The target was peptide deformylase from Chryseobacterium: MLSFSAEINPTDPNTAVLVKRMKESLLSTDGGVGIAAPQVGINRRIIWVQRFDKEGTPLEYFINPVIVWRSDLQNLGPEGDLSIPDFRDQFYRSKVIQLEYVDLKGQKYSEIVEGFTAVIFQHEIDHLFGILISDKKEKEKNDSYKKVEAYQKSDLNRR

The starting design was this 65-residue minibinder: MKRKRIILDKRERELFDELFSAQDDMSDEELEEYISKNPELDKFVQKMQKILGKDNPNFMDYFKI

Predicted structure:
Amino acid sequence: MLSFSAEINPTDPNTAVLVKRMKESLLSTDGGVGIAAPQVGINRRIIWVQRFDKEGTPLEYFINPVIVWRSDLQNLGPEGDLSIPDFRDQFYRSKVIQLEYVDLKGQKYSEIVEGFTAVIFQHEIDHLFGILISDKKEKEKNDSYKKVEAYQKSDLNRR
Amino acid sequence: MKRKRIILDKRERELFDELFSAQDDMSDEELEEYISKNPELDKFVQKMQKILGKDNPNFMDYFKI
């Protein structure tokens, strides 16, 4: 059972080491467009996301990322996971999110993200709470998943 | 190391966004027809399929998050 990942001090020199290691891990994958620290055994709130919404589709890191708002409107799209080889299915994600995070200098940011990039953020942030897409599909077949979803939604909104 | 990492210019990002929006409410067959009617989108999809080494019209199926 995966535990919740903890916030990390963004300006700690070790944080930069972890961020760099995660980038190297992502770059070594075939088709990876994002990664969360728990996927490499680090129980901290660090993710990398490929920004398909920016020129050059750059890889960017996000420390202590939080979704502070998401649209009711959703889109259905395909998702796979680096941690679950050969598992792919389609999932509903919010079309638009508001994301808050910090960088390695401790600077705080807020931005609106939509489209495929928003899907990546929602997926990677789920990892910080120990949620895999296989878990989502299993819970969709089980009435109890509705209670777990409500709890998880409350945790994501905590500030 | 050669990677299948996608790097898109401005126009390609617009085509990617169009495809992402279109695929939401289309079957694979409907999506293939949609793509075939737009030569620029068709060229973009062919480029992505070649980079990814796949022939699936919804190439986004191959991304790993």
């Amino acid at each position: 059972m995966l535990s919740f990942s903890a916030e990390i001090n963004p300006t700690d020199p070790n944080t930069a080491v972890l961020v760099k290691r995660m980038k190297e891990s992502l770059l070594s994958t075939d088709g990876g467009v994002g990664i969360a620290a728990p996927q490499v055994g680090i129980n901290r709130r660090i993710i990398w996301v490929q920004r398909f919404d920016k020129e050059g589709t750059p890889l960017e890191y996000f420390i202590n990322p939080v979704i502070v708002w998401r649209s009711d409107l959703q889109n259905l799209g395909p998702e796979g996971d680096l941690s679950i080889p050969d598992f792919r299915d389609q999932f509903y994600r919010s079309k638009v999110i508001q994301l808050e995070y910090v960088d390695l200098k401790g600077q705080k940011y807020s931005e609106i993200v939509e489209g495929f990039t928003a899907v990546i953020f929602q997926h990677e942030i789920d990892h910080l709470f120990g949620i895999l897409i296989s878990d989502k599909k299993e819970k969709e077949k089980n009435d109890s998943y509705k209670k777990v979803e409500a709890y998880q939604k409350s945790d994501l909104n905590r500030r | 190391m050669k990677r299948k990492r996608i790097i898109l210019d401005k126009r390609e990002r617009e085509l990617f966004d169009e495809l992402f929006s279109a695929q939401d409410d289309m079957s694979d067959e409907e999506l293939e027809e949609y793509i075939s009617k737009n030569p620029e989108l068709d060229k973009f999809v062919q480029k992505m399929q070649k980079i990814l080494g796949k022939d699936n019209p919804n190439f986004m199926d191959y991304f790993k998050i």

The site centred on a pocket formed by target Val33, Glu79, Ile120 and His123, which held the binder's C-terminal Ile65. On one side, the binder's N-terminal loop ran past target Leu27, Gln50 and the loop from Phe52 to Thr57. On the other, its first helix lay over target Phe116 and reached the strand carrying Asn75 and Leu76. All structures and binding changes described here came from computation, and none was measured in the lab.

K10E appeared to have no effect on predicted binding. Lys10, in the binder's first helix, only grazed target Glu55, and the glutamate did the same. Reversing a charge beside an acidic residue might have been costly, but this position was probably too peripheral to feel it. The starting design remained the current lead.

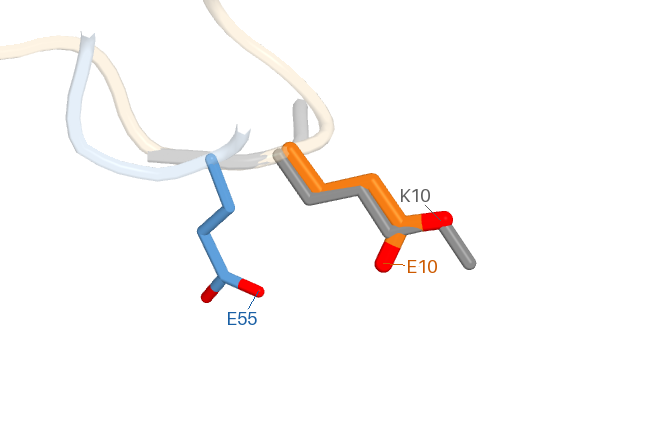
K10E is shown beside target Glu55, with the old side chain in gray, the new one in orange and target residues in blue. In every panel, a dashed line is a polar contact in that particular model; the text counts only contacts that most of the models share.

F20L likely made the binder much looser, according to the prediction. Phe20, further along the same helix, had rested against target Asn75, Gly115, Phe116 and Val119. The variant could not be placed reliably on the target, so its contacts were unknown. I suspect that leucine, though hydrophobic, lacked the reach and flat face needed to cover this patch.

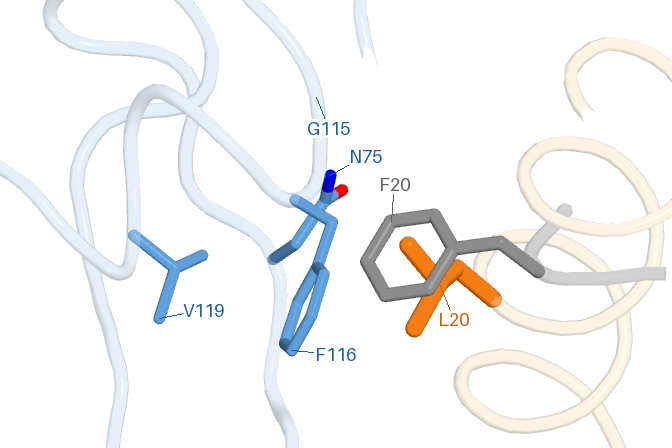
F20L is shown with target Asn75, Gly115, Phe116 and Val119.

My guess from the modelling was that D24L weakened binding. Binder Asp24, also in the first helix, had lain against target Asn75 and hydrogen-bonded to the backbone of Leu76. Again there was no trustworthy complex to inspect. A leucine side chain cannot form hydrogen bonds, however, and may have left the polar edge of that strand without a partner.

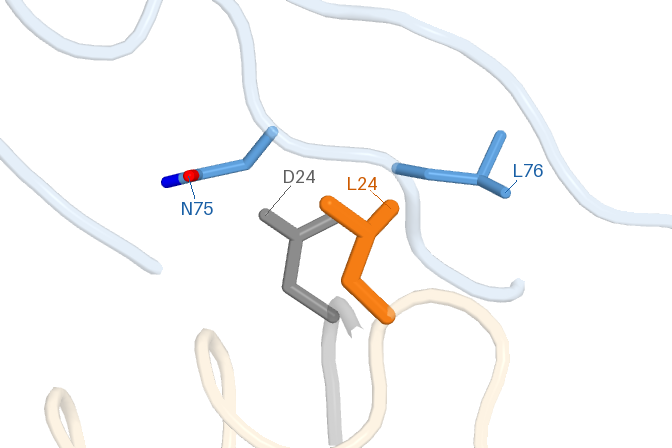
D24L is shown with target Asn75 and Leu76.

Swapping in Q23R was expected to leave a weaker binder. Gln23 had made its own hydrogen bond to the backbone of target Leu76, and the arginine variant's position on the target was uncertain. Arginine can donate hydrogen bonds, but its extra length and charge may have suited this spot poorly.

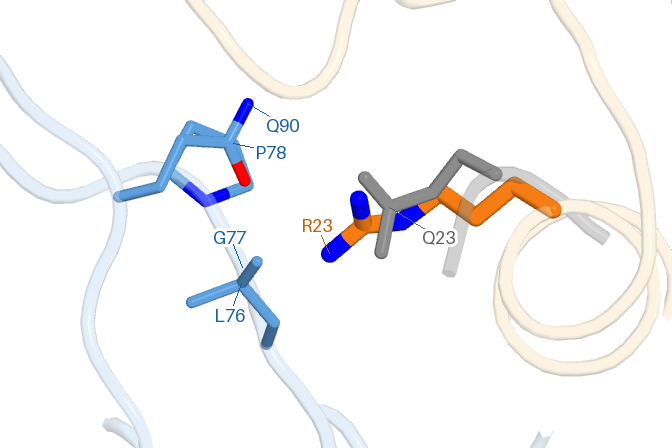
Q23R is shown with target Leu76, Gly77, Pro78 and Gln90.

For I65F, the computed verdict was favorable. The phenylalanine kept the isoleucine's packing against target Val33, Glu79, Ile120 and His123 and extended it to Phe116 and Val119. Its backbone stayed hydrogen-bonded to Gly80 and added bonds to Gln39 and Leu82. The larger ring apparently filled the pocket more completely. Elsewhere, binder Arg3 gained hydrogen bonds to target Gly32 and Gln50, while the backbones of binder Ile6 and Phe63 lost theirs to Gln50 and Arg88, respectively. This variant became the current lead.

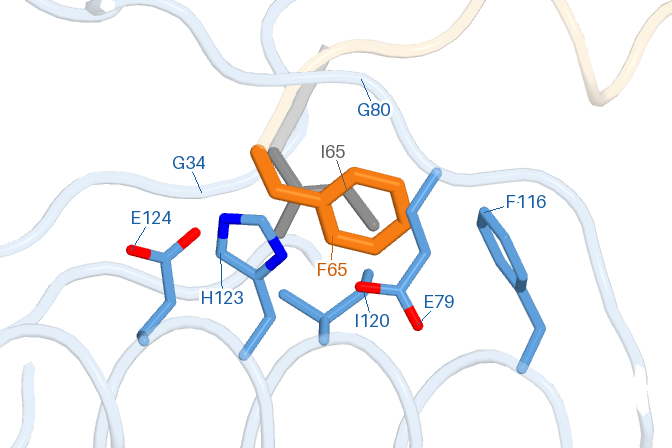
I65F is shown with target Gly34, Glu79, Gly80, Phe116, Ile120, His123 and Glu124.

L8Q appeared to impair predicted binding severely. In the current lead, Leu8 of the N-terminal loop sat against target Thr57, whereas the glutamine merely brushed Glu55. Neighbouring binder Ile7 picked up contacts with target Phe52 and Gly56, without making up the loss. The leucine was probably a hydrophobic anchor that a polar side chain could not replace.

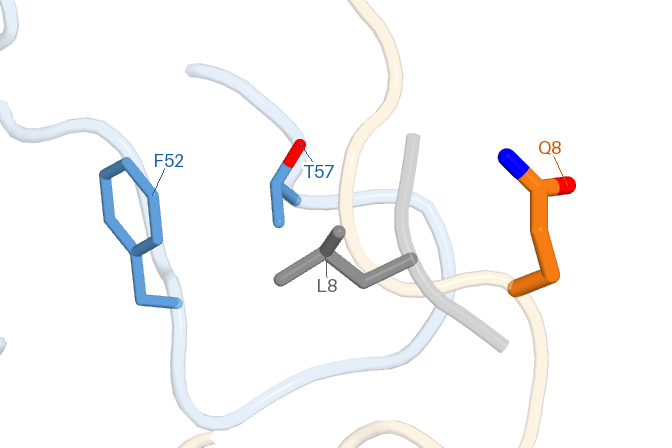
L8Q is shown with target Phe52 and Thr57.

D24Q likely gave a tighter binder than the current lead, as modelled. Like the aspartate, the glutamine lay against target Asn75 and Leu76 and hydrogen-bonded to the Leu76 backbone, but it also formed a hydrogen bond with Asn75. Taken with the leucine result, this suggested that the position needed a polar group, and that a longer amide, able both to donate and to accept, fitted best. The mutation was carried forward alongside I65F.

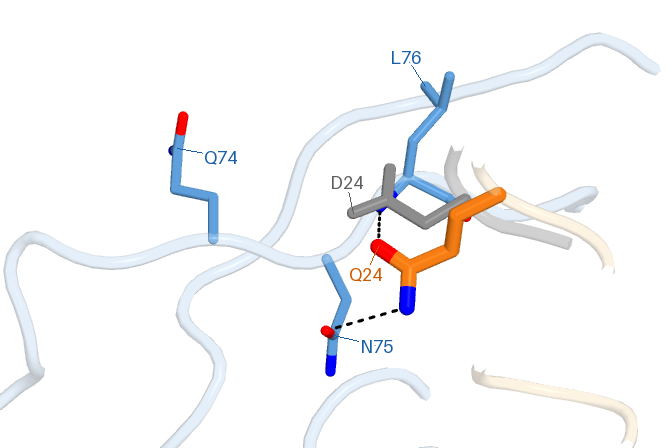
D24Q is shown with target Gln74, Asn75 and Leu76.

My reading of the prediction was that Q23H greatly weakened binding. The histidine leaned on target Pro78 and gave up the glutamine's hydrogen bond to the Leu76 backbone. The new bond from binder Gln24 to target Asn75 also went, as did the packing of binder Ile6 on target Phe52. With both arginine and histidine faring worse, the length and geometry of glutamine seemed to matter more than polarity alone.

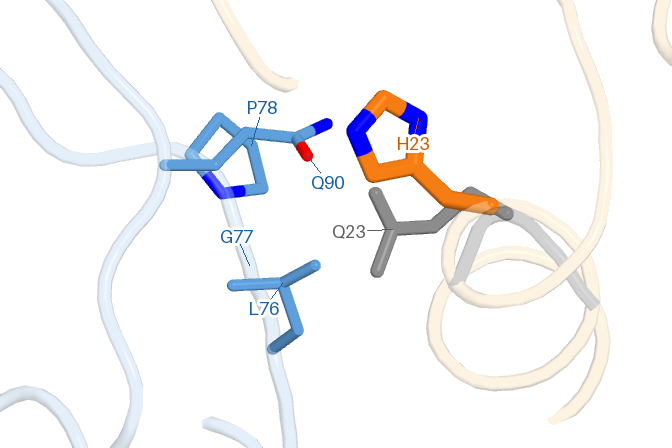
Q23H is shown with target Leu76, Gly77, Pro78 and Gln90.

Introducing K64F was predicted to leave a weaker binder. Next to the C-terminus, either residue made main-chain hydrogen bonds with target Gly31 and Val33 and packed against Leu82. The phenylalanine added contact with Asp81 but could not reproduce the lysine's hydrogen bond to the Asp30 backbone. That bond was presumably worth more than the extra packing, and Lys64 stayed.

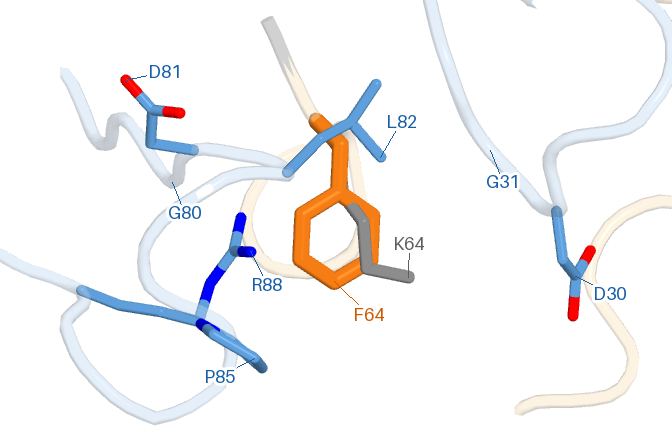
K64F is shown with target Asp30, Gly31, Asp81 and Leu82.

Looking at R3G, the modelled verdict was favorable. By this stage binder Arg3 had no persistent contact with the target, whereas the glycine formed a main-chain hydrogen bond with Leu27. Binder Lys4 also settled against target Asp30, its backbone bonding to Asp30 and Gly31, although binder Ile6 lost a backbone bond to Thr57. Glycine's small size and flexibility probably let the N-terminal loop lie closer to the target. The current lead now carried R3G+D24Q+I65F.

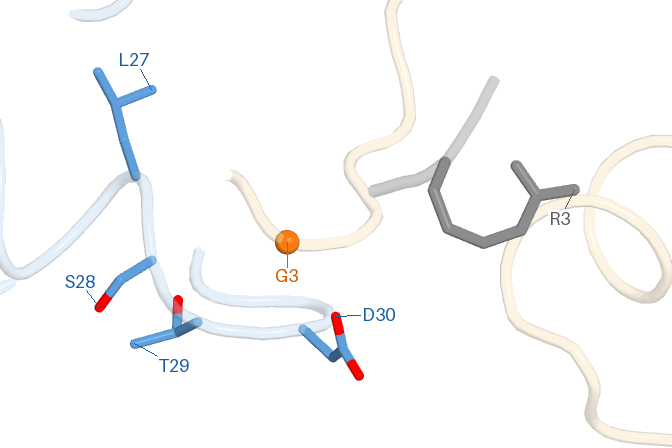
R3G is shown with target Leu27, Ser28, Thr29 and Asp30, the old binder laid onto the new pose.

M60S appeared to do serious harm to computed binding. Met60, in the C-terminal loop, hardly reached target Pro78, and neither did the serine, so the direct contacts did not explain the result. The variant did lose the hydrogen bonds from binder Gln23 to target Leu76 and from binder Gln24 to target Asn75. Perhaps the methionine supported the binder's own fold and so helped to position the first helix.

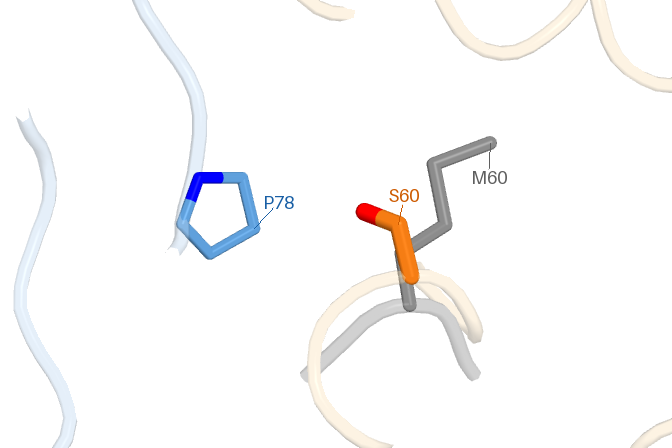
M60S is shown with target Pro78.

K64F, tried on this newer lead, likely made the binder neither tighter nor looser in the model. The phenylalanine again kept the main-chain bonds to target Gly31 and Val33 and packed on Asp81 and Leu82, while binder Phe63 gained contact with Gly31. This time, though, Lys64 had no hydrogen bond to target Asp30 to lose, which may be why the same mutation now cost nothing. It was not adopted.

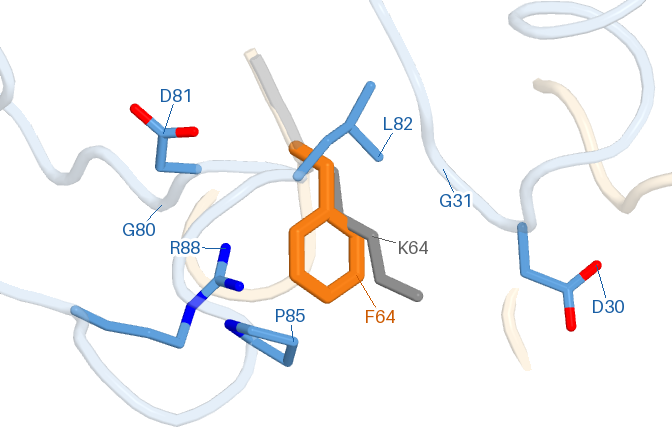
K64F is shown with target Asp30, Gly31, Asp81 and Leu82.

My guess from the calculation was that R5T sharply weakened binding. Binder Arg5 had hydrogen-bonded to the backbones of target Leu26 and Gly32 while lying along Leu27 and Gln50. The short threonine only skimmed Leu27, Gln50 and Leu59, and binder Lys4 lost its hold on target Asp30 and Gly31. Arginine's long stem and hydrogen-bonding tip seemed to pin down this whole stretch of loop.

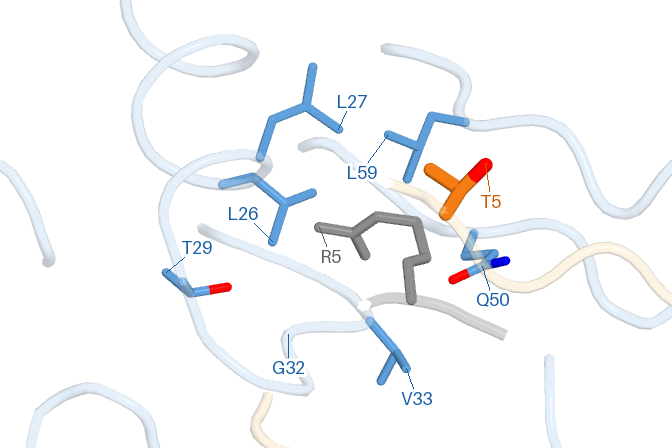
R5T is shown with target Leu26, Leu27, Gly32, Gln50 and Leu59.

Swapping in I7N was expected to produce a weaker binder. Both side chains rested on target Gly56, and the changes came earlier in the loop. Binder Gly3, Lys4 and Arg5 lost hydrogen bonds to target Leu27, Gly31 and Leu26, respectively, although Arg5 gained one to Gln50 and binder Ile6 one to Thr57. The branched, hydrophobic isoleucine may have helped the loop hold its shape.

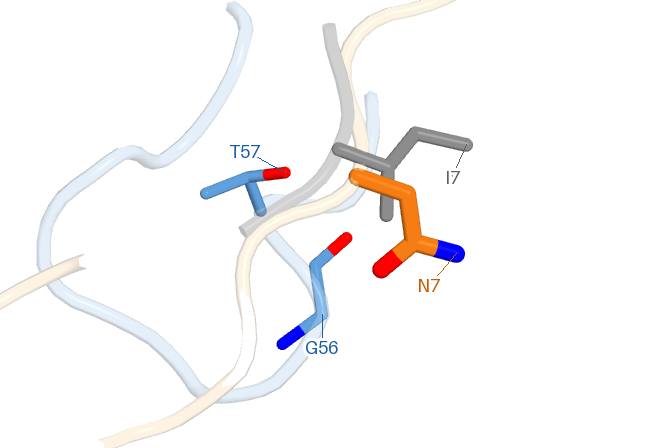
I7N is shown with target Gly56 and Thr57.

For D17N, the predicted verdict was neutral. Although position 17 lay in the first helix, neither aspartate nor asparagine made lasting contact with the target, so removing the charge apparently changed little. The current lead was kept.

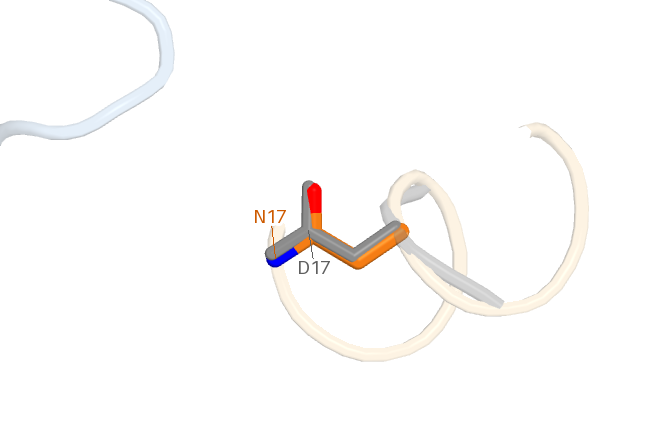
D17N is shown with no target residue close enough to be drawn.

L52F appeared to leave modelled binding unchanged. Leu52, in the binder's third helix, scarcely met target Gly31, and the larger phenylalanine came to rest against it. A small added contact at the rim seemed to be worth little, and the mutation was not retained.

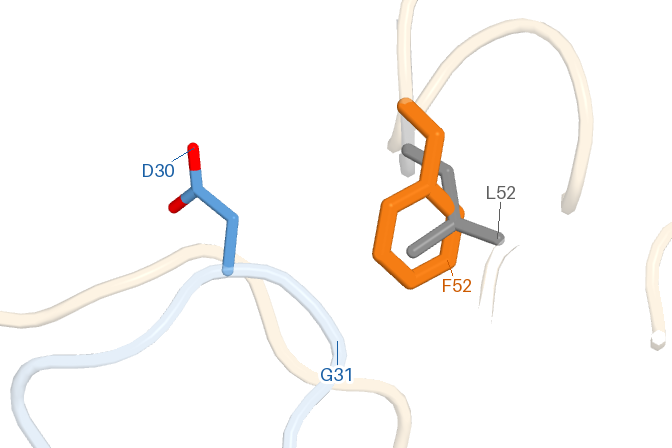
Binder mutation L52F is shown with target Asp30 and Gly31.

I7D likely made the binder looser, by the prediction. The aspartate still lay against target Gly56 and binder Ile6 gained a backbone bond to Thr57, but binder Lys4 lost its contacts with target Asp30 and Gly31. Since neutral asparagine had also disturbed the loop, losing the isoleucine was a more plausible cause than adding a charge.

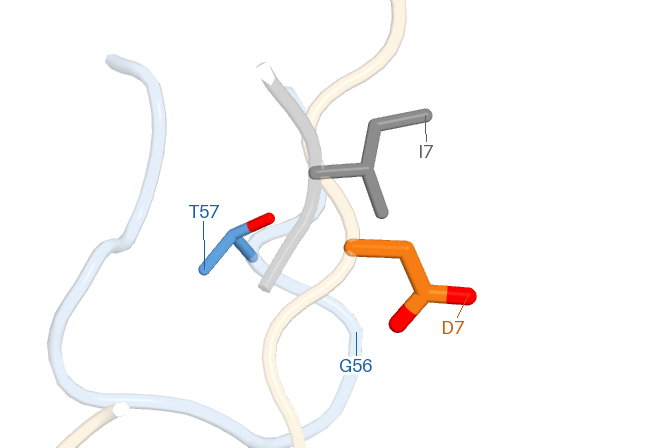
I7D is shown with target Gly56 and Thr57.

My reading of the model was that F65T weakened binding drastically. The threonine remained in the pocket, touching target Val33, His123 and Glu124 and hydrogen-bonding to Gln39, Gly80, His123 and His127. It gave up the ring's packing against Glu79, Phe116, Val119 and Ile120 and the main-chain bond to Leu82, and binder Gln24 lost its bond to target Asn75. New polar contacts apparently could not replace a well-filled hydrophobic pocket, consistent with phenylalanine having outdone isoleucine.

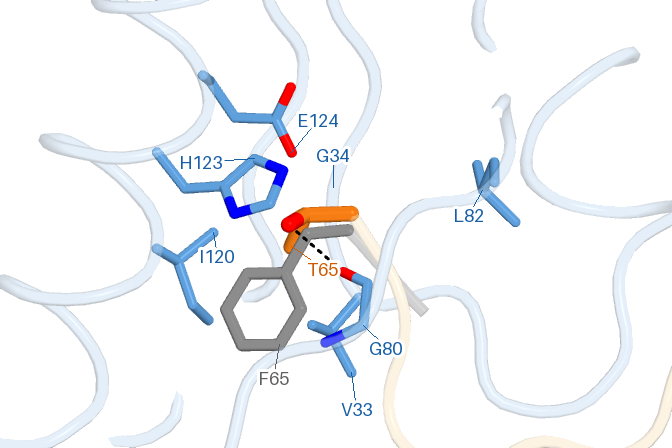
F65T is shown with target Val33, Gly80, Leu82, Ile120, His123 and Glu124.

The best design overall was R3G+D24Q+I65F, with a confidently modelled interface and predicted binding far better than at the start. Its sequence was: MKGKRIILDKRERELFDELFSAQQDMSDEELEEYISKNPELDKFVQKMQKILGKDNPNFMDYFKF

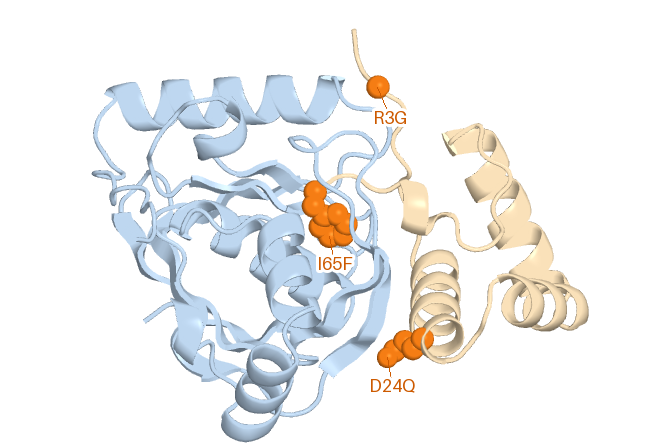
The whole final complex is shown, the target pale blue and the binder pale orange, with side chains that differ from the start as orange spheres.

For this target, the predictions favored a large aromatic side chain at binder position 65, filling the pocket lined by target Val33, Phe116, Val119, Ile120 and His123. They also favored phenylalanine at binder position 20, over target Gly115 and Phe116, and glutamines at 23 and 24 to hydrogen-bond with the target's Asn75 and Leu76. Binder Phe16 and Phe63 packed on target Phe52 and Phe116 too, but were never varied. The N-terminal loop did best with glycine at 3, arginine at 5 reaching the target backbone, and hydrophobic residues at 7 and 8. Met60 was worth keeping despite its slight contact, and Lys64 was never bettered, while positions 10, 17 and 52 tolerated the mutations tried. The changes to avoid were smaller side chains at 5, 20, 60 or 65, polar ones at 7 or 8, arginine or histidine at 23, and a hydrophobic residue such as leucine at 24.